Nanobody design against a Tetragenococcus halophilus DUF2187 protein

The target is a DUF2187 domain-containing protein from Tetragenococcus halophilus.

Target sequence: MIQEKIHVGGLNFDKPKPTVSKKKGIKLGDICRAKSEMFSGWLRCEVVKLYQNAAMVKIIACRNPQDDVVQHELDDVAIVRIRDLTVLKEVS

Starting nanobody, numbered sequentially along the chain like the target: QVKLQQSGGGLVQPGGSLRLSCAASESLSKFIGVGWYRQAPGNQRELVATILLGGILDYADSVKGRFTISRDNAKNTVYLQMNNLEPGDTAVYYCNLGELLGHPDTIDYWGQGTQVTVSS

Modelled complex:
């Protein structure tokens, strides 16, 4: 054990890891439409991490193909405000 | 390895102000999030404030309007201005640099911690 459970930059087990947002009830794994000032069009994305008022999302697709450059530069990751996420319902 | 050096903190009366600093050995722009957490004895470490990718600010509800996070990219330093301090703000404050951009499975980096004590 590298004495990381209480000290230096471990796996963040001392850091809050919410699984559901307090606002909108957004959960890890939700597929969402998102907007962000870093992109010109809407994003289709998966929620992969939650912060207090924001989420990290994995970008599945950009509505505007020119945003593919930005998506690539960010390694398919974006930070978006929870208020700018809309959960997409399953099509069945 | 990223090194973080914290400064600031101390003892202050309720209603007072403090400014915390955290100097990093690498550019802050390499990280998805840069910010501050705090831990009081017997409690879990909790978010205080983070500057996230794209300049998005993420504050705990308990500090909104009283605390302001900022950074100086030329100095690789993140700051927390704490105003109107309350006894409930008493904690050890840790700066945190979260995940290198382009390396999403890297661990976070934490500062050494600084004590803030708000006592009447």

All structures and binding effects described here are computed estimates, and none has been tested experimentally.

In silico, the D58H mutant's affinity declines relative to the starting design, which remains the incumbent. The binder's D58, in CDR2, rests against target Y51, Q52 and N53, hydrogen-bonding to the backbone of the last two and to the N53 side chain. Histidine yields no reliable pose, probably because its ring cannot reproduce the carboxylate's bonding geometry.

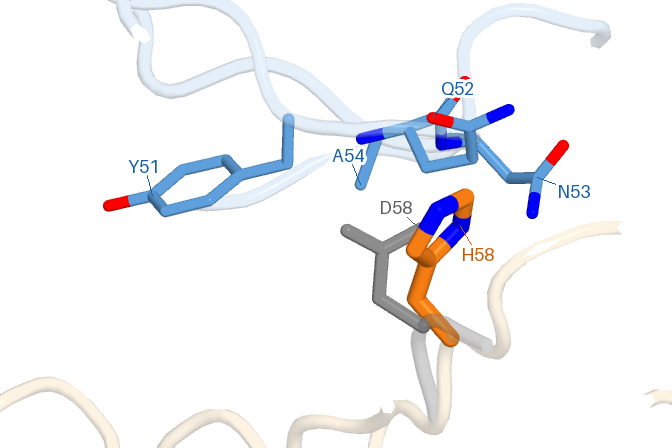
D58H laid onto the earlier design's pose near target Y51, Q52, N53 and A54, with the old side chain gray, the new one orange and target residues blue. Throughout, dashed lines are the polar contacts of just the one model drawn; only those that persist from model to model count as bonds in the text.

The I56T mutant's predicted affinity is lower than the incumbent's. The binder's I56, also in CDR2, lies against target I79, V80 and R81. Threonine keeps the branched shape but is smaller and more polar, and the complex becomes uncertain, suggesting that this patch needs a nonpolar partner.

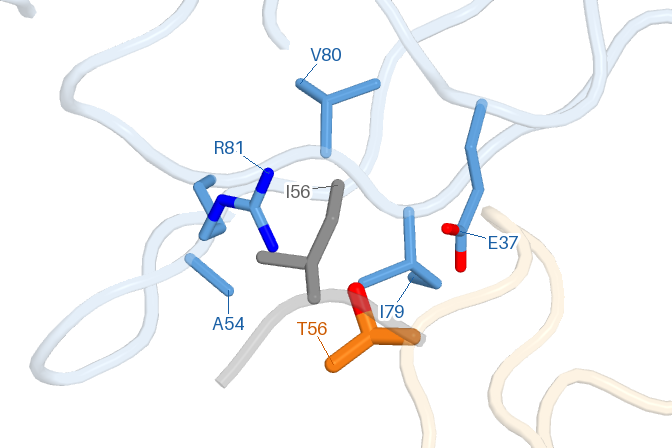
I56T with target E37, A54, I79, V80 and R81.

My read on D58S, from the modeling, is a probable loss in affinity. The mutant has no dependable placement on the target. Serine can hydrogen-bond, but it likely lacks the reach and the paired oxygens that let aspartate engage the target's Q52–N53 loop.

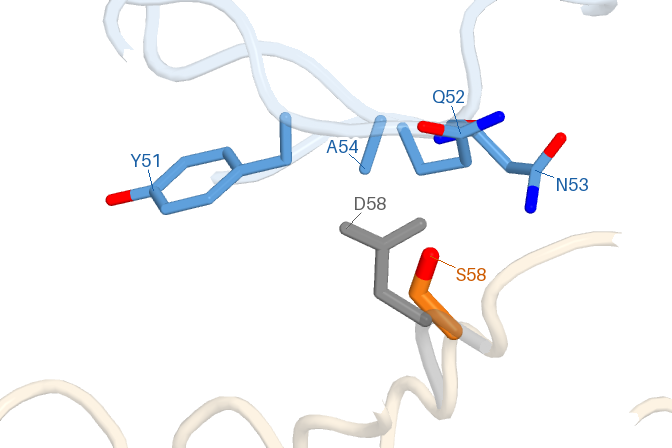
D58S laid onto the earlier design's pose, with target Y51, Q52, N53 and A54.

As a result of G54D, predicted affinity decreases. The binder's G54, in CDR2, only grazes target M38, and with aspartate the binding mode is unresolved. A short, charged side chain may be hard to accommodate beside that nonpolar methionine.

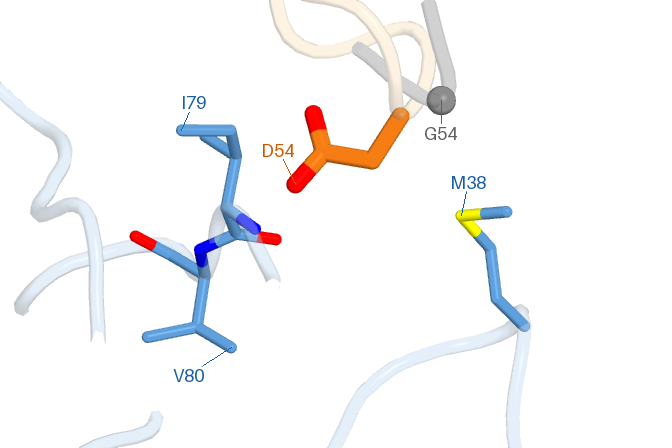
G54D laid onto the earlier design's pose, with target M38, I79 and V80.

Next is G54Q, which is not expected to change binding appreciably, so the incumbent stays. Glutamine leans on target M38 and hydrogen-bonds to the backbone of target I79, but the pose shifts and binder I56 loses contact with target R81. The gains and the loss plausibly cancel. Position 54 can evidently hold a side chain, so aspartate's problem is more likely charge or reach.

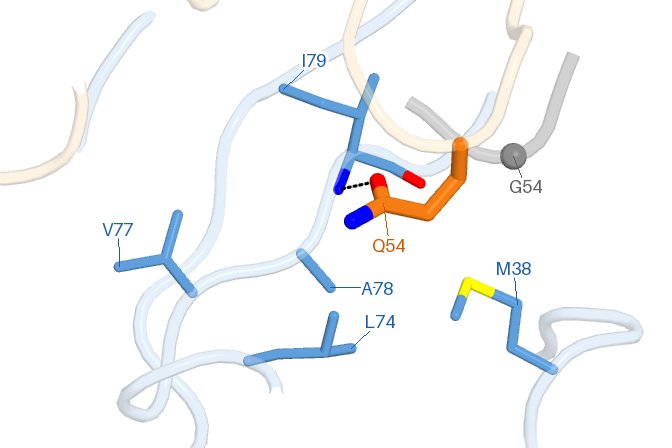
G54Q with target M38, L74, V77, A78 and I79.

In silico, the E99R mutant's affinity is on par with the incumbent's, and the mutation is not kept. The binder's E99, in CDR3, forms a salt bridge with target K49, whereas arginine finds no lasting partner. As the pose shifts, binder Y37 leaves target K15 and P16, and binder N96 loses its hydrogen bond to K15. In exchange, binder L100 meets target V77, while binder H103 touches target D76 and hydrogen-bonds to the D75 backbone. This rearrangement may offset the missing salt bridge.

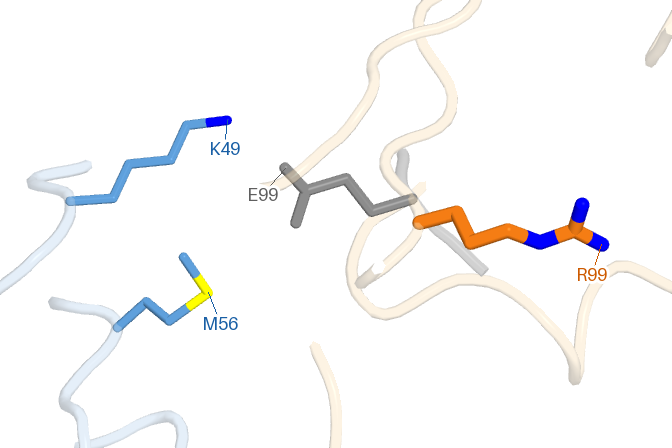
E99R with target K49 and M56.

The I107Y mutant's computed affinity is higher than the incumbent's, making it the new incumbent. Isoleucine at this CDR3 position just brushes target G10, and tyrosine makes similarly faint contact with target N12. These contacts do not explain the gain.

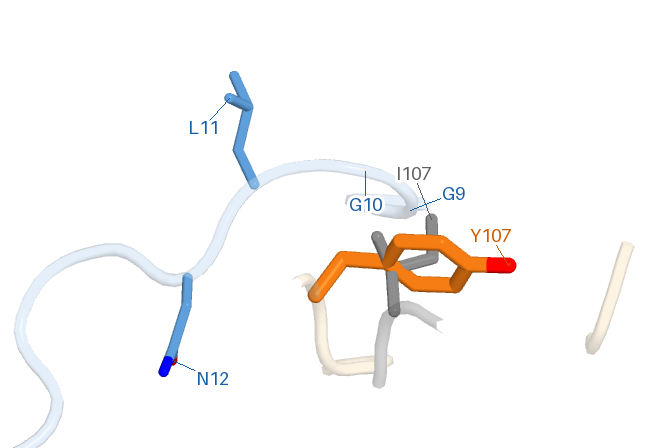
I107Y with target G9, G10, L11 and N12.

For D58Y, my read of the prediction is a large loss in affinity. Aspartate's hydrogen bonds to target Q52 and N53 give way to a complex that cannot be modeled with confidence. A larger ring, a smaller ring and a short hydroxyl side chain all fare worse here, which points to a specific need for the compact carboxylate.

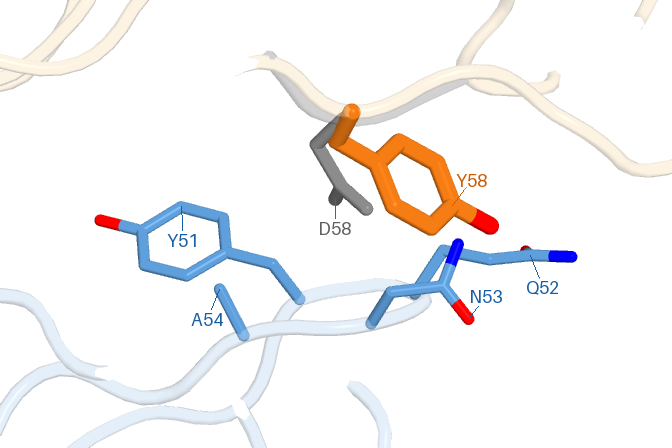
D58Y laid onto the earlier design's pose, with target Y51, Q52, N53 and A54.

With Y109T, predicted affinity falls sharply. The binder's Y109, in CDR3, has no persistent contact with the target, yet the threonine mutant has no credible pose. The interface offers no explanation, though the ring might support the loop's own conformation.

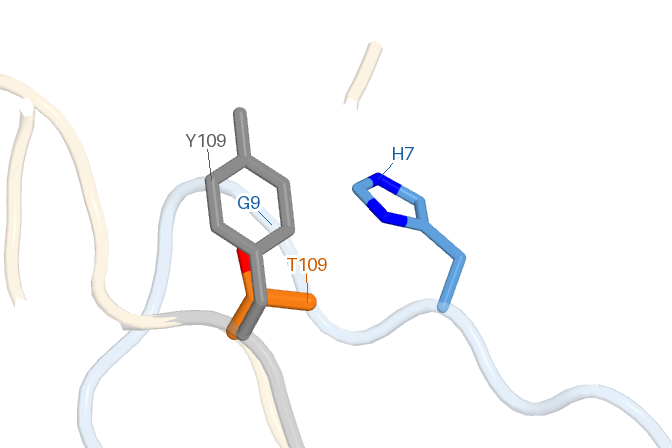
Y109T laid onto the earlier design's pose, with target H7 and G9.

Consider Y59L, which is predicted to help binding and joins I107Y in the incumbent. The binder's Y59, in CDR2, hydrogen-bonds through its backbone to target N53. With leucine the pose shifts, and the backbone bonds to target Q52 as well. The side chain's effect is therefore probably indirect, through how it positions the main chain.

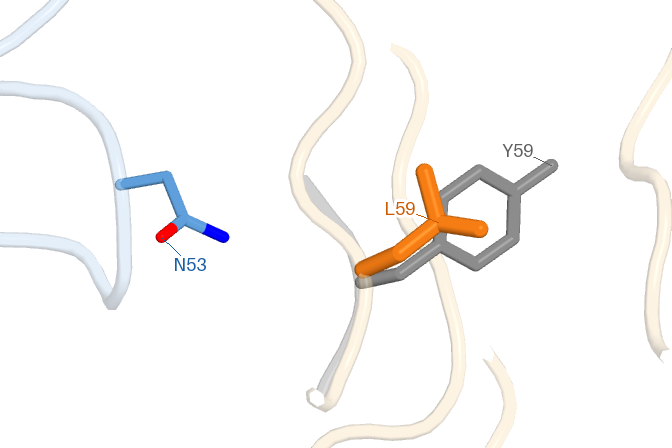
Y59L with target N53.

In silico, the I56L mutant's affinity drops far below the incumbent's. Isoleucine's packing against target I79, V80 and R81 is replaced by an ill-defined complex. Leucine is the same size and similarly nonpolar, so the position of the branch appears to matter.

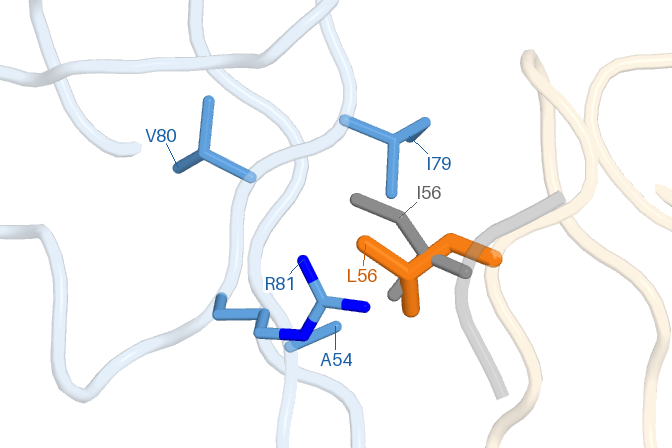
I56L with target A54, I79, V80 and R81.

The I56F mutant's modeled affinity is also much lower than the incumbent's. No convincing pose emerges when a flat, bulky ring replaces the isoleucine lying on target I79, V80 and R81. Together with threonine and leucine, this suggests that the site needs both isoleucine's shape and its nonpolar character.

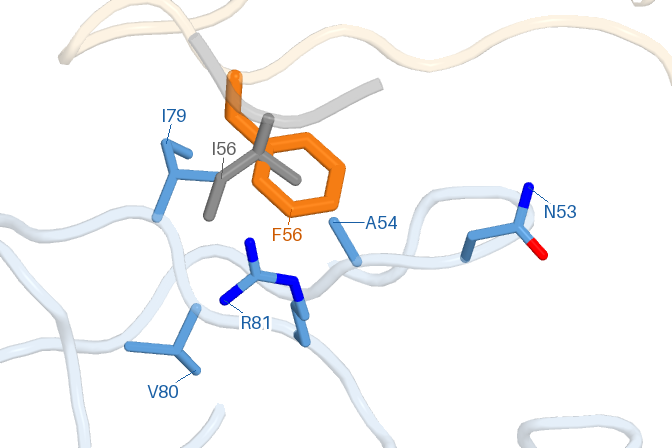
I56F with target N53, A54, I79, V80 and R81.

My read on G98P is a probable steep loss in predicted affinity. The binder's G98, in CDR3, makes only glancing contact with target K15, and proline leaves the docking uncertain. Its ring restricts the backbone and removes an amide hydrogen, either of which could disturb the loop.

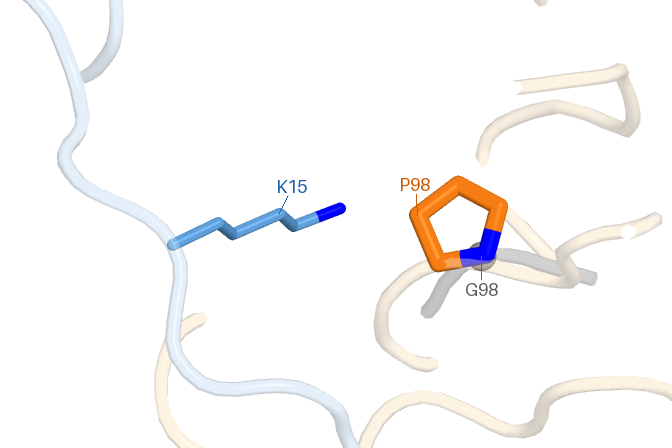
G98P with target K15.

As a result of L53D, computed affinity decreases greatly. The binder's L53, in CDR2, sits against target I79, while the aspartate mutant settles into no trustworthy arrangement. Trading a hydrophobic contact for a charge beside isoleucine is the likely cost.

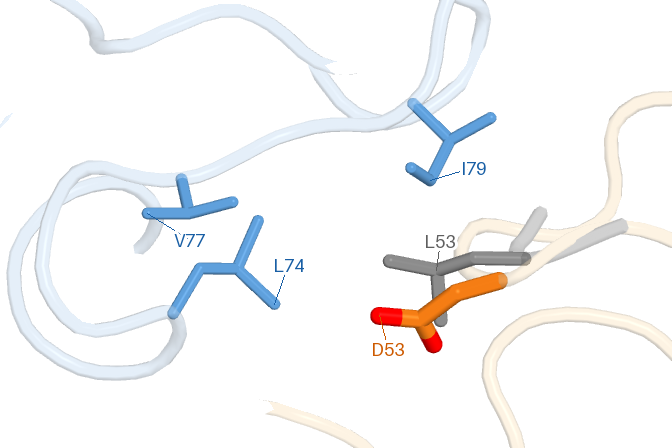
L53D with target L74, V77 and I79.

Turning to L59S, the prediction is that it hurts binding. The backbone hydrogen bonds from binder L59 to target Q52 and N53 fade to marginal contact. Serine has the same backbone groups, so a larger side chain, as in tyrosine or leucine, probably helps hold them in place.

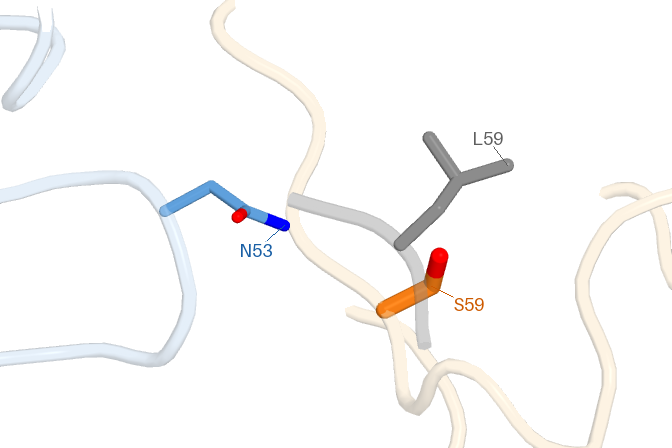
L59S with target N53.

In silico, the G98E mutant's affinity improves greatly over the incumbent's, and the mutation is kept. Where glycine scarcely reaches target K15, glutamate forms salt bridges with both K15 and K49, and it packs against and hydrogen-bonds to target Y51. The pose shifts, bringing binder L100 onto target M56 and V77 and binder H103 onto target K58. Meanwhile, binder I32 leaves target M56, binder L59 loses its bond to target Q52, and binder E99 gives up its salt bridge to target K49. A flexible acid reaching both lysines, along with the added CDR3 packing, plausibly outweighs those losses.

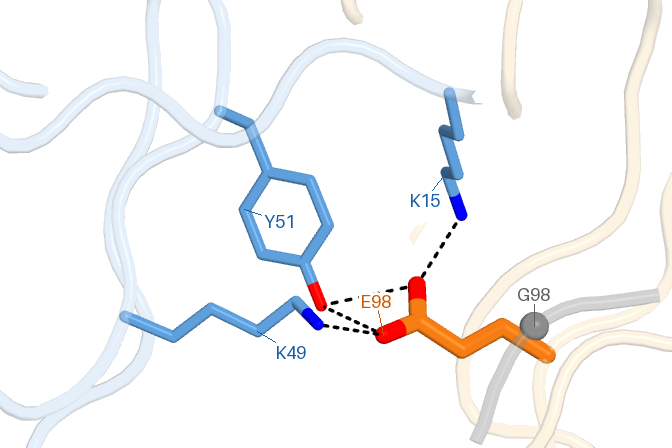
G98E, with the old binder laid onto the new pose, showing target K15, K49 and Y51.

The best design overall carries I107Y, Y59L and G98E. It is predicted to bind far better than the starting nanobody, and its modeled interface is well defined.

Final sequence: QVKLQQSGGGLVQPGGSLRLSCAASESLSKFIGVGWYRQAPGNQRELVATILLGGILDLADSVKGRFTISRDNAKNTVYLQMNNLEPGDTAVYYCNLEELLGHPDTYDYWGQGTQVTVSS

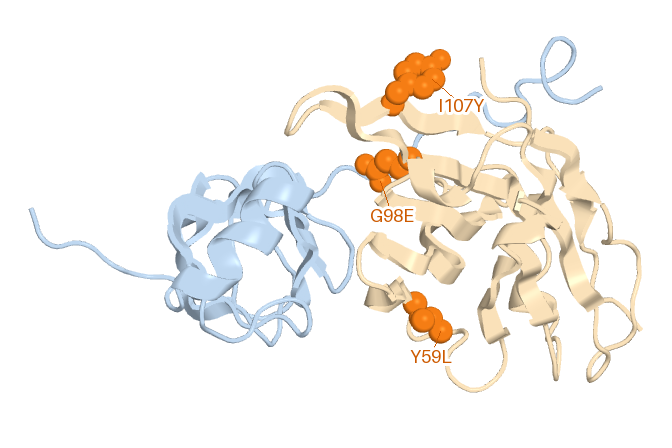
The whole final complex, with the target pale blue, the binder pale orange and the side chains that differ from the start as orange spheres.

Against this target, the predictions favor an acidic CDR3 side chain that reaches target K15, K49 and Y51, supplied here by binder E98. Binder N96 and D108 also engage K15, and binder T106 hydrogen-bonds to K49. Around them, framework residues Y37, R45 and W110 cover the target loop from F13 to P16, while binder L100, H103 and P104 pack on the strand surface formed by target V48, M56, K58 and V77. These supporting contacts appear in the model but are not probed by mutation.

In CDR2, the predictions favor nonpolar side chains against target I79, with leucine at binder 52 and 53 and specifically isoleucine at 56. The target's Q52–N53 loop is best met by aspartate at binder 58 and by the backbone of 59, where leucine does better than tyrosine or serine. Tyrosine is preferred at binder 107 and 109, for reasons the contacts leave open. Glutamine at binder 54 and arginine at 99 are tolerated in the starting design without benefit. The models argue against aspartate at binder 53 or 54, proline at 98, threonine at 109, and each replacement tried for I56 or D58, even one as conservative as isoleucine to leucine.